User: The target is thioredoxin from a Berkelbacteria bacterium, and the binder is an antibody Fv.

Target sequence: MSHVTSVTDAEFSTKVLEASKTKPVVVDFWAEWCGPCVAMAPTLEAVSAQFSDQVSFYKHNVDEQPLSPQQYSVMSIPTLIFFKNGLPASQLVGLVEKETLIKQVEQLIG

Starting design: VH: QVQLVQSGSELKKPGASVRISCKASGYTFTKHFINWVRQAPGQGLEWMGWIFVKKAKATYAQAFTGRFVFSLDTSVNTAYLQINSLEAGDTAVYYCARTDYEEGLAILYWGQGTLVTVSS VL: QSALTQPPSASGSPGQSVTISCTGTSSEVGSLDYVSWYQQHPGSAPKLIIYEASKRLSGVPDRFSGSKSGNTASLTVSGLQAEDEADYYCSSVGNNNNLVFGGGTKLTVL

Computed backbone of the complex, before any changes:
Amino acid sequence: MSHVTSVTDAEFSTKVLEASKTKPVVVDFWAEWCGPCVAMAPTLEAVSAQFSDQVSFYKHNVDEQPLSPQQYSVMSIPTLIFFKNGLPASQLVGLVEKETLIKQVEQLIG
Amino acid sequence: QVQLVQSGSELKKPGASVRISCKASGYTFTKHFINWVRQAPGQGLEWMGWIFVKKAKATYAQAFTGRFVFSLDTSVNTAYLQINSLEAGDTAVYYCARTDYEEGLAILYWGQGTLVTVSS
Amino acid sequence: QSALTQPPSASGSPGQSVTISCTGTSSEVGSLDYVSWYQQHPGSAPKLIIYEASKRLSGVPDRFSGSKSGNTASLTVSGLQAEDEADYYCSSVGNNNNLVFGGGTKLTVL
Repeated sequence: MSHVTSVTDAEFSTKVLEASKTKPVVVDFWAEWCGPCVAMAPTLEAVSAQFSDQVSFYKHNVDEQPLSPQQYSVMSIPTLIFFKNGLPASQLVGLVEKETLIKQVEQLIG
Repeated sequence: QVQLVQSGSELKKPGASVRISCKASGYTFTKHFINWVRQAPGQGLEWMGWIFVKKAKATYAQAFTGRFVFSLDTSVNTAYLQINSLEAGDTAVYYCARTDYEEGLAILYWGQGTLVTVSS
Repeated sequence: QSALTQPPSASGSPGQSVTISCTGTSSEVGSLDYVSWYQQHPGSAPKLIIYEASKRLSGVPDRFSGSKSGNTASLTVSGLQAEDEADYYCSSVGNNNNLVFGGGTKLTVL
């Protein structure tokens, strides 16, 4: 069972921004051609499973869905943006270690 | 049994072009990245870039963004490296190699290498 | 210069242990969780031996082990044998949709 599901540009306001007002949301901006994005996917899945009751996780394909990456100035991938209270709260750019991701998720929860 | 079989050695003059083929077998060609790796005589491994086969999307290391072109013919499960305007410094063994998702983008399967010699 | 630094040489006598280091700079290497190690004998293609820092490829003797700590990954060859004489390269996934190779270490068995 995957805890990281796709989110489109059309769904972004509802599933990410509005939803983050009650439960924080993490969005992984990625593409199939992005080697580091693919390498990080198992780590992101494991962390999402660990925090599924407290944080929602999505992936956003920048090739198919270009508007949200533009709006949030995603200049390189992978980029994880952490949303809380309807706003971007923090981000991690590039390939990150599992422990760093866990610490950032814990900070997001508060 | 996964195999990557490369074309034979090449002897070229400066200014010429060369195209190295890399024929894949034993797996679903479109589900993987193909790397190109250079090794000049007596030197270390140098990552040239990779191509994501499904989308034919090439990514080049900065040093290889000009004269080097990756391409594919998926009808025959073959990747190609073209080197244009050859220089003496291009003398090297060139490897094609498959990156595997399950091994953290490690390179498990390597071609046998193709020696390109550039001399006048 | 490579973003992954290895000693140019290492040596040991049969039966001893040798450790080869691979030190990353933070600017080009995102995580040492994805370090791979390759063995290359003269005239042959490189052969993967360790992936994801510490996982041994099936068929590789258990006297080869990998580890990481801080910004350094290490390959340890215990019970050194004559056939272990080879060049060893570390590699990692970089931050710019790339792979990075270390400069290589020539291991000599005395």

How does it sit?

Model: All structures and binding outcomes here come from computation, not experiment. Numbering is sequential along each chain, with HC and LC marking the antibody's heavy and light chains.

HC Phe33, Trp50, Phe52 and Lys57 gather around the target's Glu32, Trp33 and Gly35, while HC Tyr101 and Leu105 meet the helix beginning there. The LC spans that helix and the target loop containing Leu95 and Glu97.

User: What do HC L105D and LC Y34Q do together?

Model: They bring a predicted loss. In CDR-H3, Leu105 lies against target Gly35 and Ala39, but aspartate keeps only Ala39. In CDR-L1, glutamine preserves Tyr34's hydrogen bond to target Thr43 and adds one to the Ala39 backbone, yet gives up target Leu95. Polar groups may be poor substitutes for this nonpolar packing.

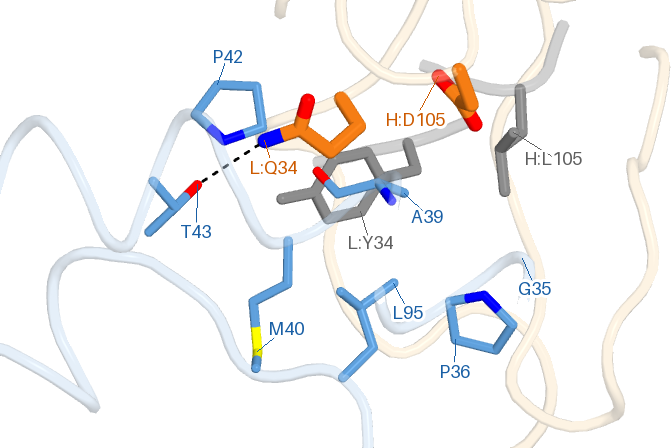
HC L105D and LC Y34Q near target Gly35, Ala39, Thr43 and Leu95, with old side chains gray, new ones orange and the target blue. In every panel, a dashed line is a polar contact in that particular model; a bond that most other predictions lack is treated as absent in the text.

User: And HC F52L with LC G94P?

Model: This pair is expected to hurt. Leucine in CDR-H2 still meets target Glu32 and Trp33, while proline in CDR-L3 loses glycine's faint touch on target Pro36. Salt bridges appear elsewhere, but LC hydrogen bonds to target Thr43 and Gly35 disappear. Either the missing ring or a stiffer loop could be responsible.

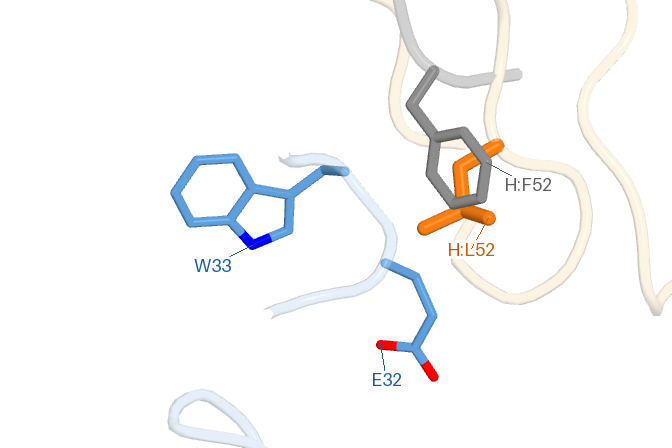
HC F52L beside target Glu32 and Trp33.

User: What about HC L105G and LC N95F?

Model: The predicted loss is large, and the variant has no reliable pose. Glycine removes the side chain that covered target Gly35 and Ala39. Phenylalanine adds bulk in CDR-L3, where asparagine only grazed target Gly94 and Leu95. Their effects cannot be separated.

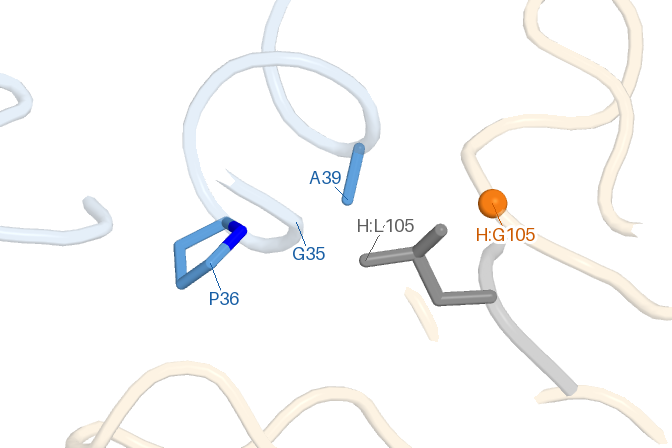
HC L105G near target Gly35, Pro36 and Ala39.

User: How does HC F52N fare?

Model: It is expected to hurt badly, leaving the placement uncertain. Phe52 rests against target Glu32 and Trp33, and a small polar amide probably cannot replace its broad contact with the tryptophan.

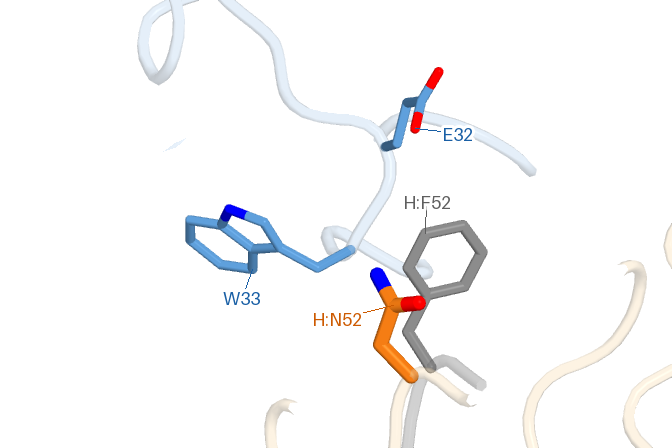
HC F52N laid onto the earlier design's pose, beside target Glu32 and Trp33.

User: What happens with LC S31D and L32Y?

Model: They give a large predicted loss, with no dependable pose. In CDR-L1, Ser31 contacts target Leu95 and Glu97, and Leu32 just brushes Glu97. LC Asp33 already sits near that glutamate, so another acid may add repulsion, though the bulkier tyrosine could also matter.

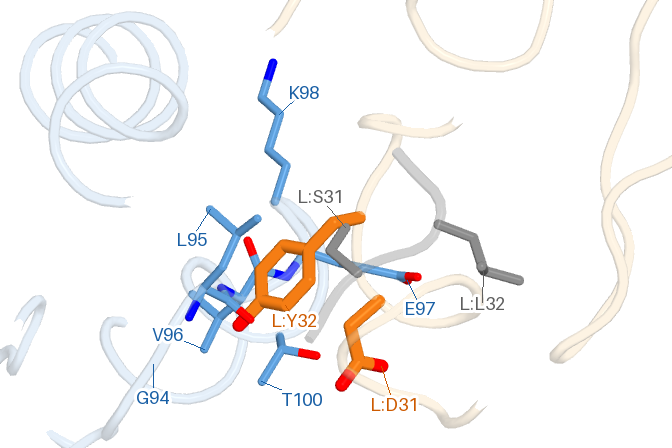
LC S31D and L32Y laid onto the earlier design's pose, near target Leu95, Val96 and Glu97.

User: What about HC K57M with LC S31M?

Model: That is a predicted gain, and both mutations enter the running best. HC Met57 in CDR-H2 keeps lysine's contact with target Trp33, perhaps suiting the ring better as an uncharged chain. LC Met31 keeps target Leu95 but drops Glu97. Elsewhere, HC Lys55 forms a salt bridge with target Asp63, HC Leu105 reaches Val38 and LC Tyr34 reaches Met40. Neither mutation can be credited alone.

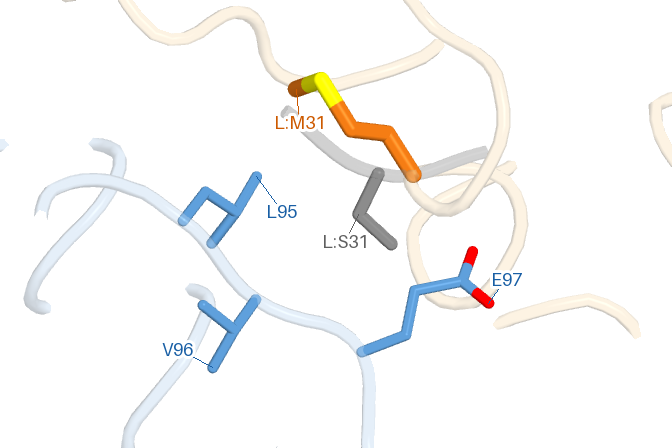
LC S31M beside target Leu95, Val96 and Glu97.

User: And HC Y101N?

Model: It is expected to help and joins the running best. Tyrosine and asparagine both contact target Val38 from CDR-H3, so the ring seems unnecessary. The contacts do not explain the gain.

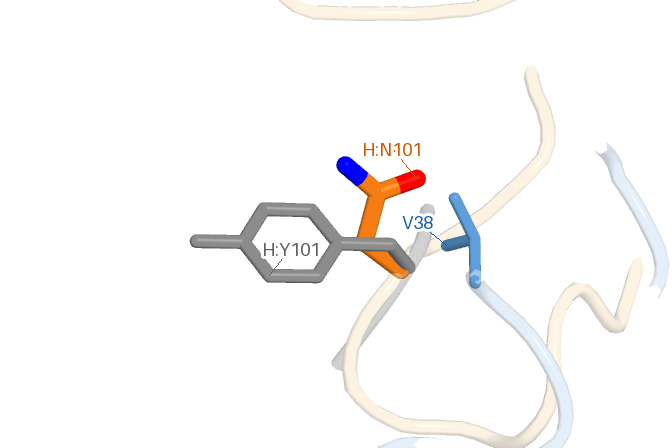
HC Y101N beside target Val38.

User: How about HC L105Y?

Model: The result is a predicted loss against the running best. Tyrosine touches the same target residues as leucine: Gly35, Val38 and Ala39. Its rigid ring may fit this helix face less well, although the contacts show no difference.

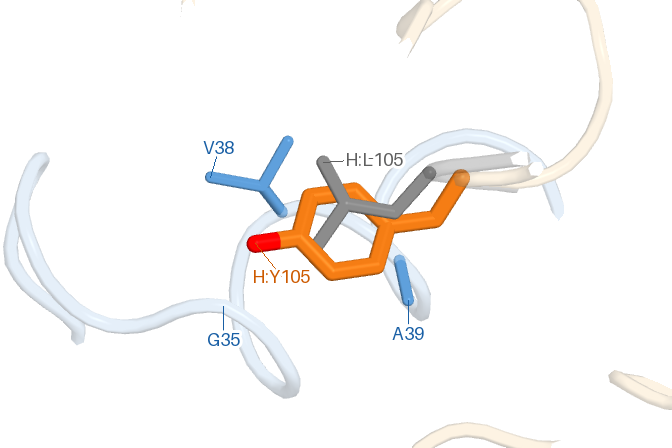
HC L105Y beside target Gly35, Val38 and Ala39.

User: What does LC Y34D do?

Model: It is expected to hurt. In the running best, Tyr34 packs against target Ala39, Met40 and Leu95 and hydrogen-bonds to Thr43 and the Val96 backbone. Aspartate keeps only Ala39, and seems too short and polar to bridge helix and loop.

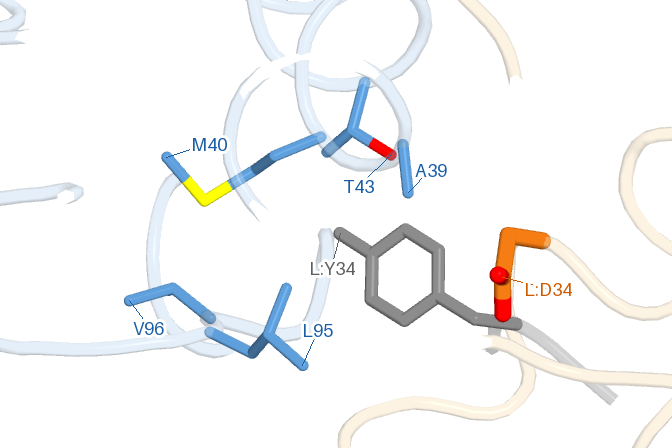
LC Y34D among target Ala39, Met40, Thr43, Leu95 and Val96.

User: And LC N95E?

Model: A large predicted loss follows. Asn95 now contacts target Gly94 and hydrogen-bonds to the target Leu95 backbone, whereas glutamate makes no lasting contact. LC Val93 also loses target Pro36 and Ala39. A longer, charged side chain probably cannot make the same close approach to the backbone.

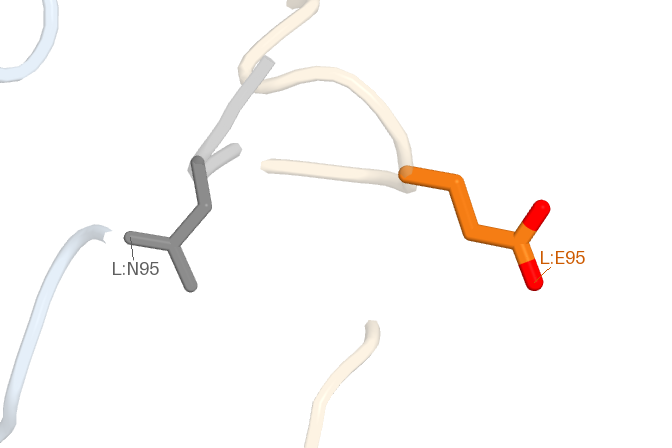
LC N95E, with the old binder laid onto the new pose and no target residue near enough to draw.

User: What about HC A58T with LC M31S?

Model: Together they are expected to hurt. HC position 58 in CDR-H2 makes no stable target contact with either side chain. LC Met31 by now covers target Leu95, Val96 and Glu97, while serine keeps only Glu97, and LC Asn95 loses its backbone hydrogen bond. That may contribute, but an indirect effect of threonine is also possible.

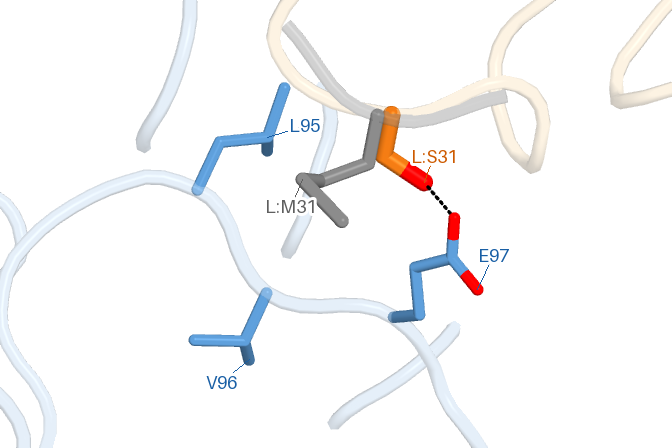
LC M31S beside target Leu95, Val96 and Glu97.

User: How do HC W50Y and LC Y34F fare?

Model: They produce a predicted loss. HC Tyr50 in CDR-H2 keeps tryptophan's contact with target Gly35 and adds a hydrogen bond to its backbone, but LC Asn97 loses its own bond there. LC Phe34 packs against target Ala39, Leu95 and Val96, yet loses Met40 and both of tyrosine's hydrogen bonds. Keeping both positions aromatic appears insufficient.

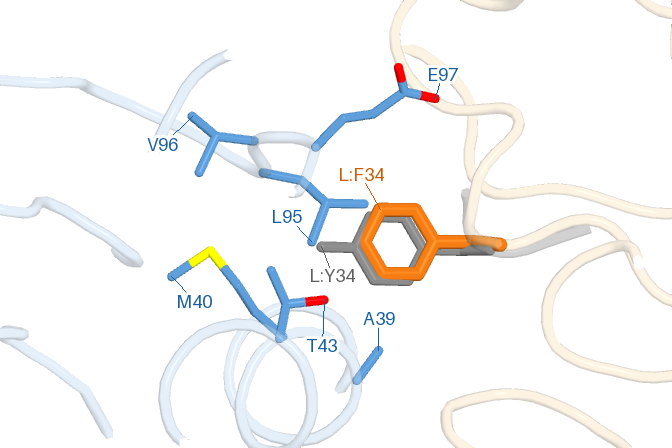
LC Y34F among target Ala39, Met40, Thr43, Leu95 and Val96.

User: And HC W50L with LC Y34T?

Model: These are expected to hurt severely, and no trustworthy pose emerges. One mutation removes the ring over target Gly35, and the other removes the ring linking target Ala39 and Met40 to Leu95. The smaller side chains plausibly leave gaps, though neither is tested alone.

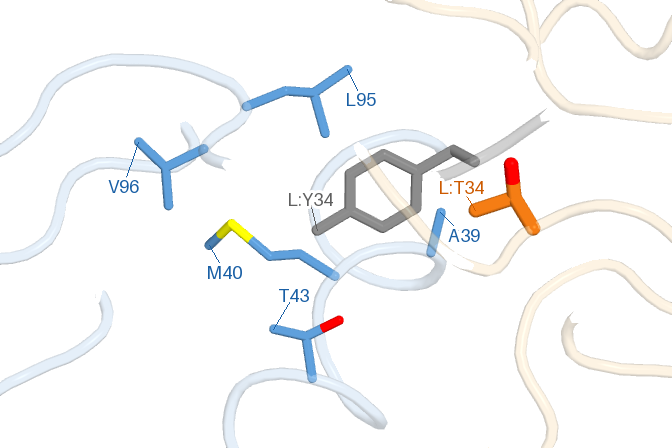
LC Y34T near target Ala39, Met40, Thr43, Leu95 and Val96.

User: What does LC N97F do?

Model: It causes a large predicted loss. From CDR-L3, Asn97 hydrogen-bonds to the backbone of target Trp33 and Gly35 and touches Pro36. Phenylalanine packs against target Cys34 and Pro36 but makes neither bond, suggesting that this exposed backbone needs a polar partner.

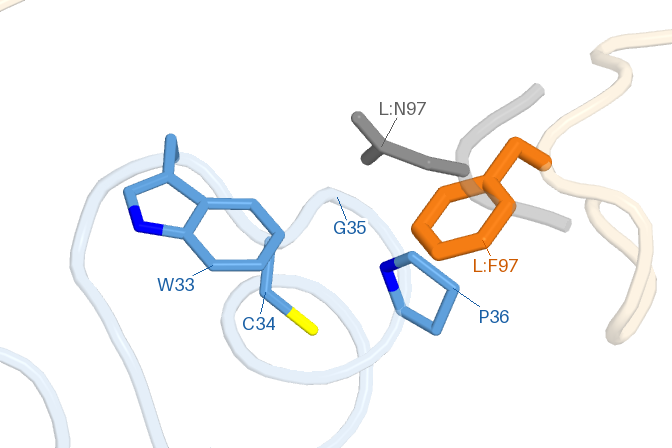
LC N97F beside target Trp33, Cys34, Gly35 and Pro36.

User: What about HC E103M with LC M31S?

Model: This variant is a predicted gain and becomes the running best. HC position 103 in CDR-H3 has no persistent target contact before or after, and LC Ser31 only grazes target Val96 and Glu97, giving up methionine's packing. Elsewhere, HC Phe33 gains target Gly35 and HC Lys54 packs against Glu32.

Removing a negative charge might suit a target with several acids around the site, but the contacts do not establish that. LC M31S appears in both a loss and a gain, so its own effect remains unresolved.

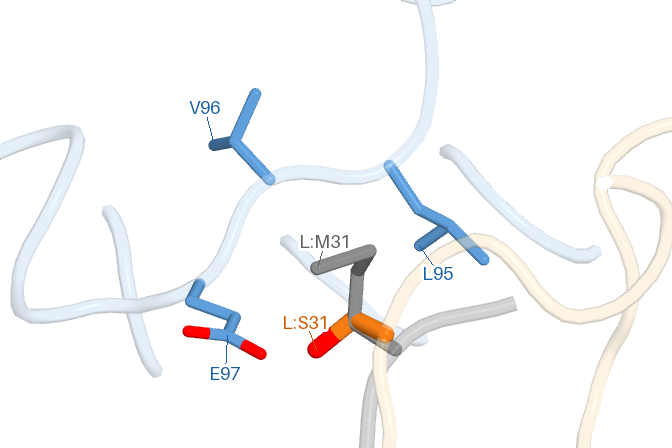
LC M31S near target Leu95, Val96 and Glu97.

User: Which design is best overall?

Model: That last variant, which has a confidently modelled interface and a large predicted gain over the start. It carries HC K57M, Y101N and E103M, with the LC back at its starting sequence.

Final design: VH: QVQLVQSGSELKKPGASVRISCKASGYTFTKHFINWVRQAPGQGLEWMGWIFVKKAMATYAQAFTGRFVFSLDTSVNTAYLQINSLEAGDTAVYYCARTDNEMGLAILYWGQGTLVTVSS VL: QSALTQPPSASGSPGQSVTISCTGTSSEVGSLDYVSWYQQHPGSAPKLIIYEASKRLSGVPDRFSGSKSGNTASLTVSGLQAEDEADYYCSSVGNNNNLVFGGGTKLTVL

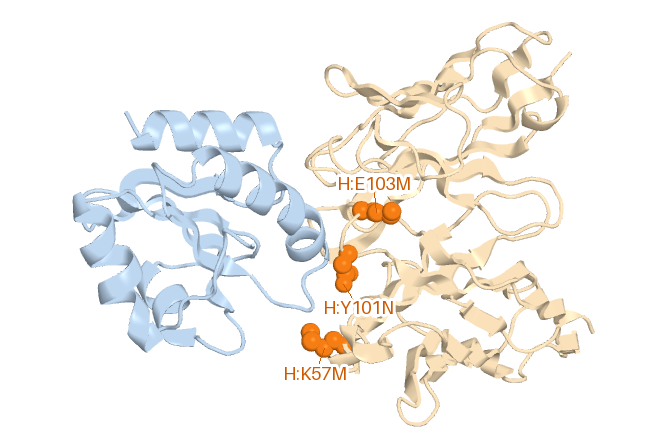
The whole final complex, with the target pale blue, the binder pale orange and side chains that differ from the start as orange spheres.

User: What does this target want from a binder?

Model: The predictions favor nonpolar cover around target Trp33 and Gly35, supplied by aromatic HC Phe33, Trp50 and Phe52 together with Met57. Nearby, HC Lys54 and Lys55 pair with target Glu32 and Asp63. Along the target helix, they favor leucine at HC 105 and asparagine over tyrosine at HC 101.

On the LC, they favor Tyr34, whose ring and hydroxyl link the target's helix and loop, and the small amides of Asn95 and Asn97, which hydrogen-bond to target backbone. LC 31 shows no settled preference.

The changes to avoid are a small polar residue at HC 52, tyrosine at HC 105, an acid at LC 34 or 95, and a hydrophobic ring at LC 97, each a predicted loss on its own. Shrinking HC Trp50 or adding acid near target Glu97 also looks unfavorable, though that evidence comes only from paired mutations.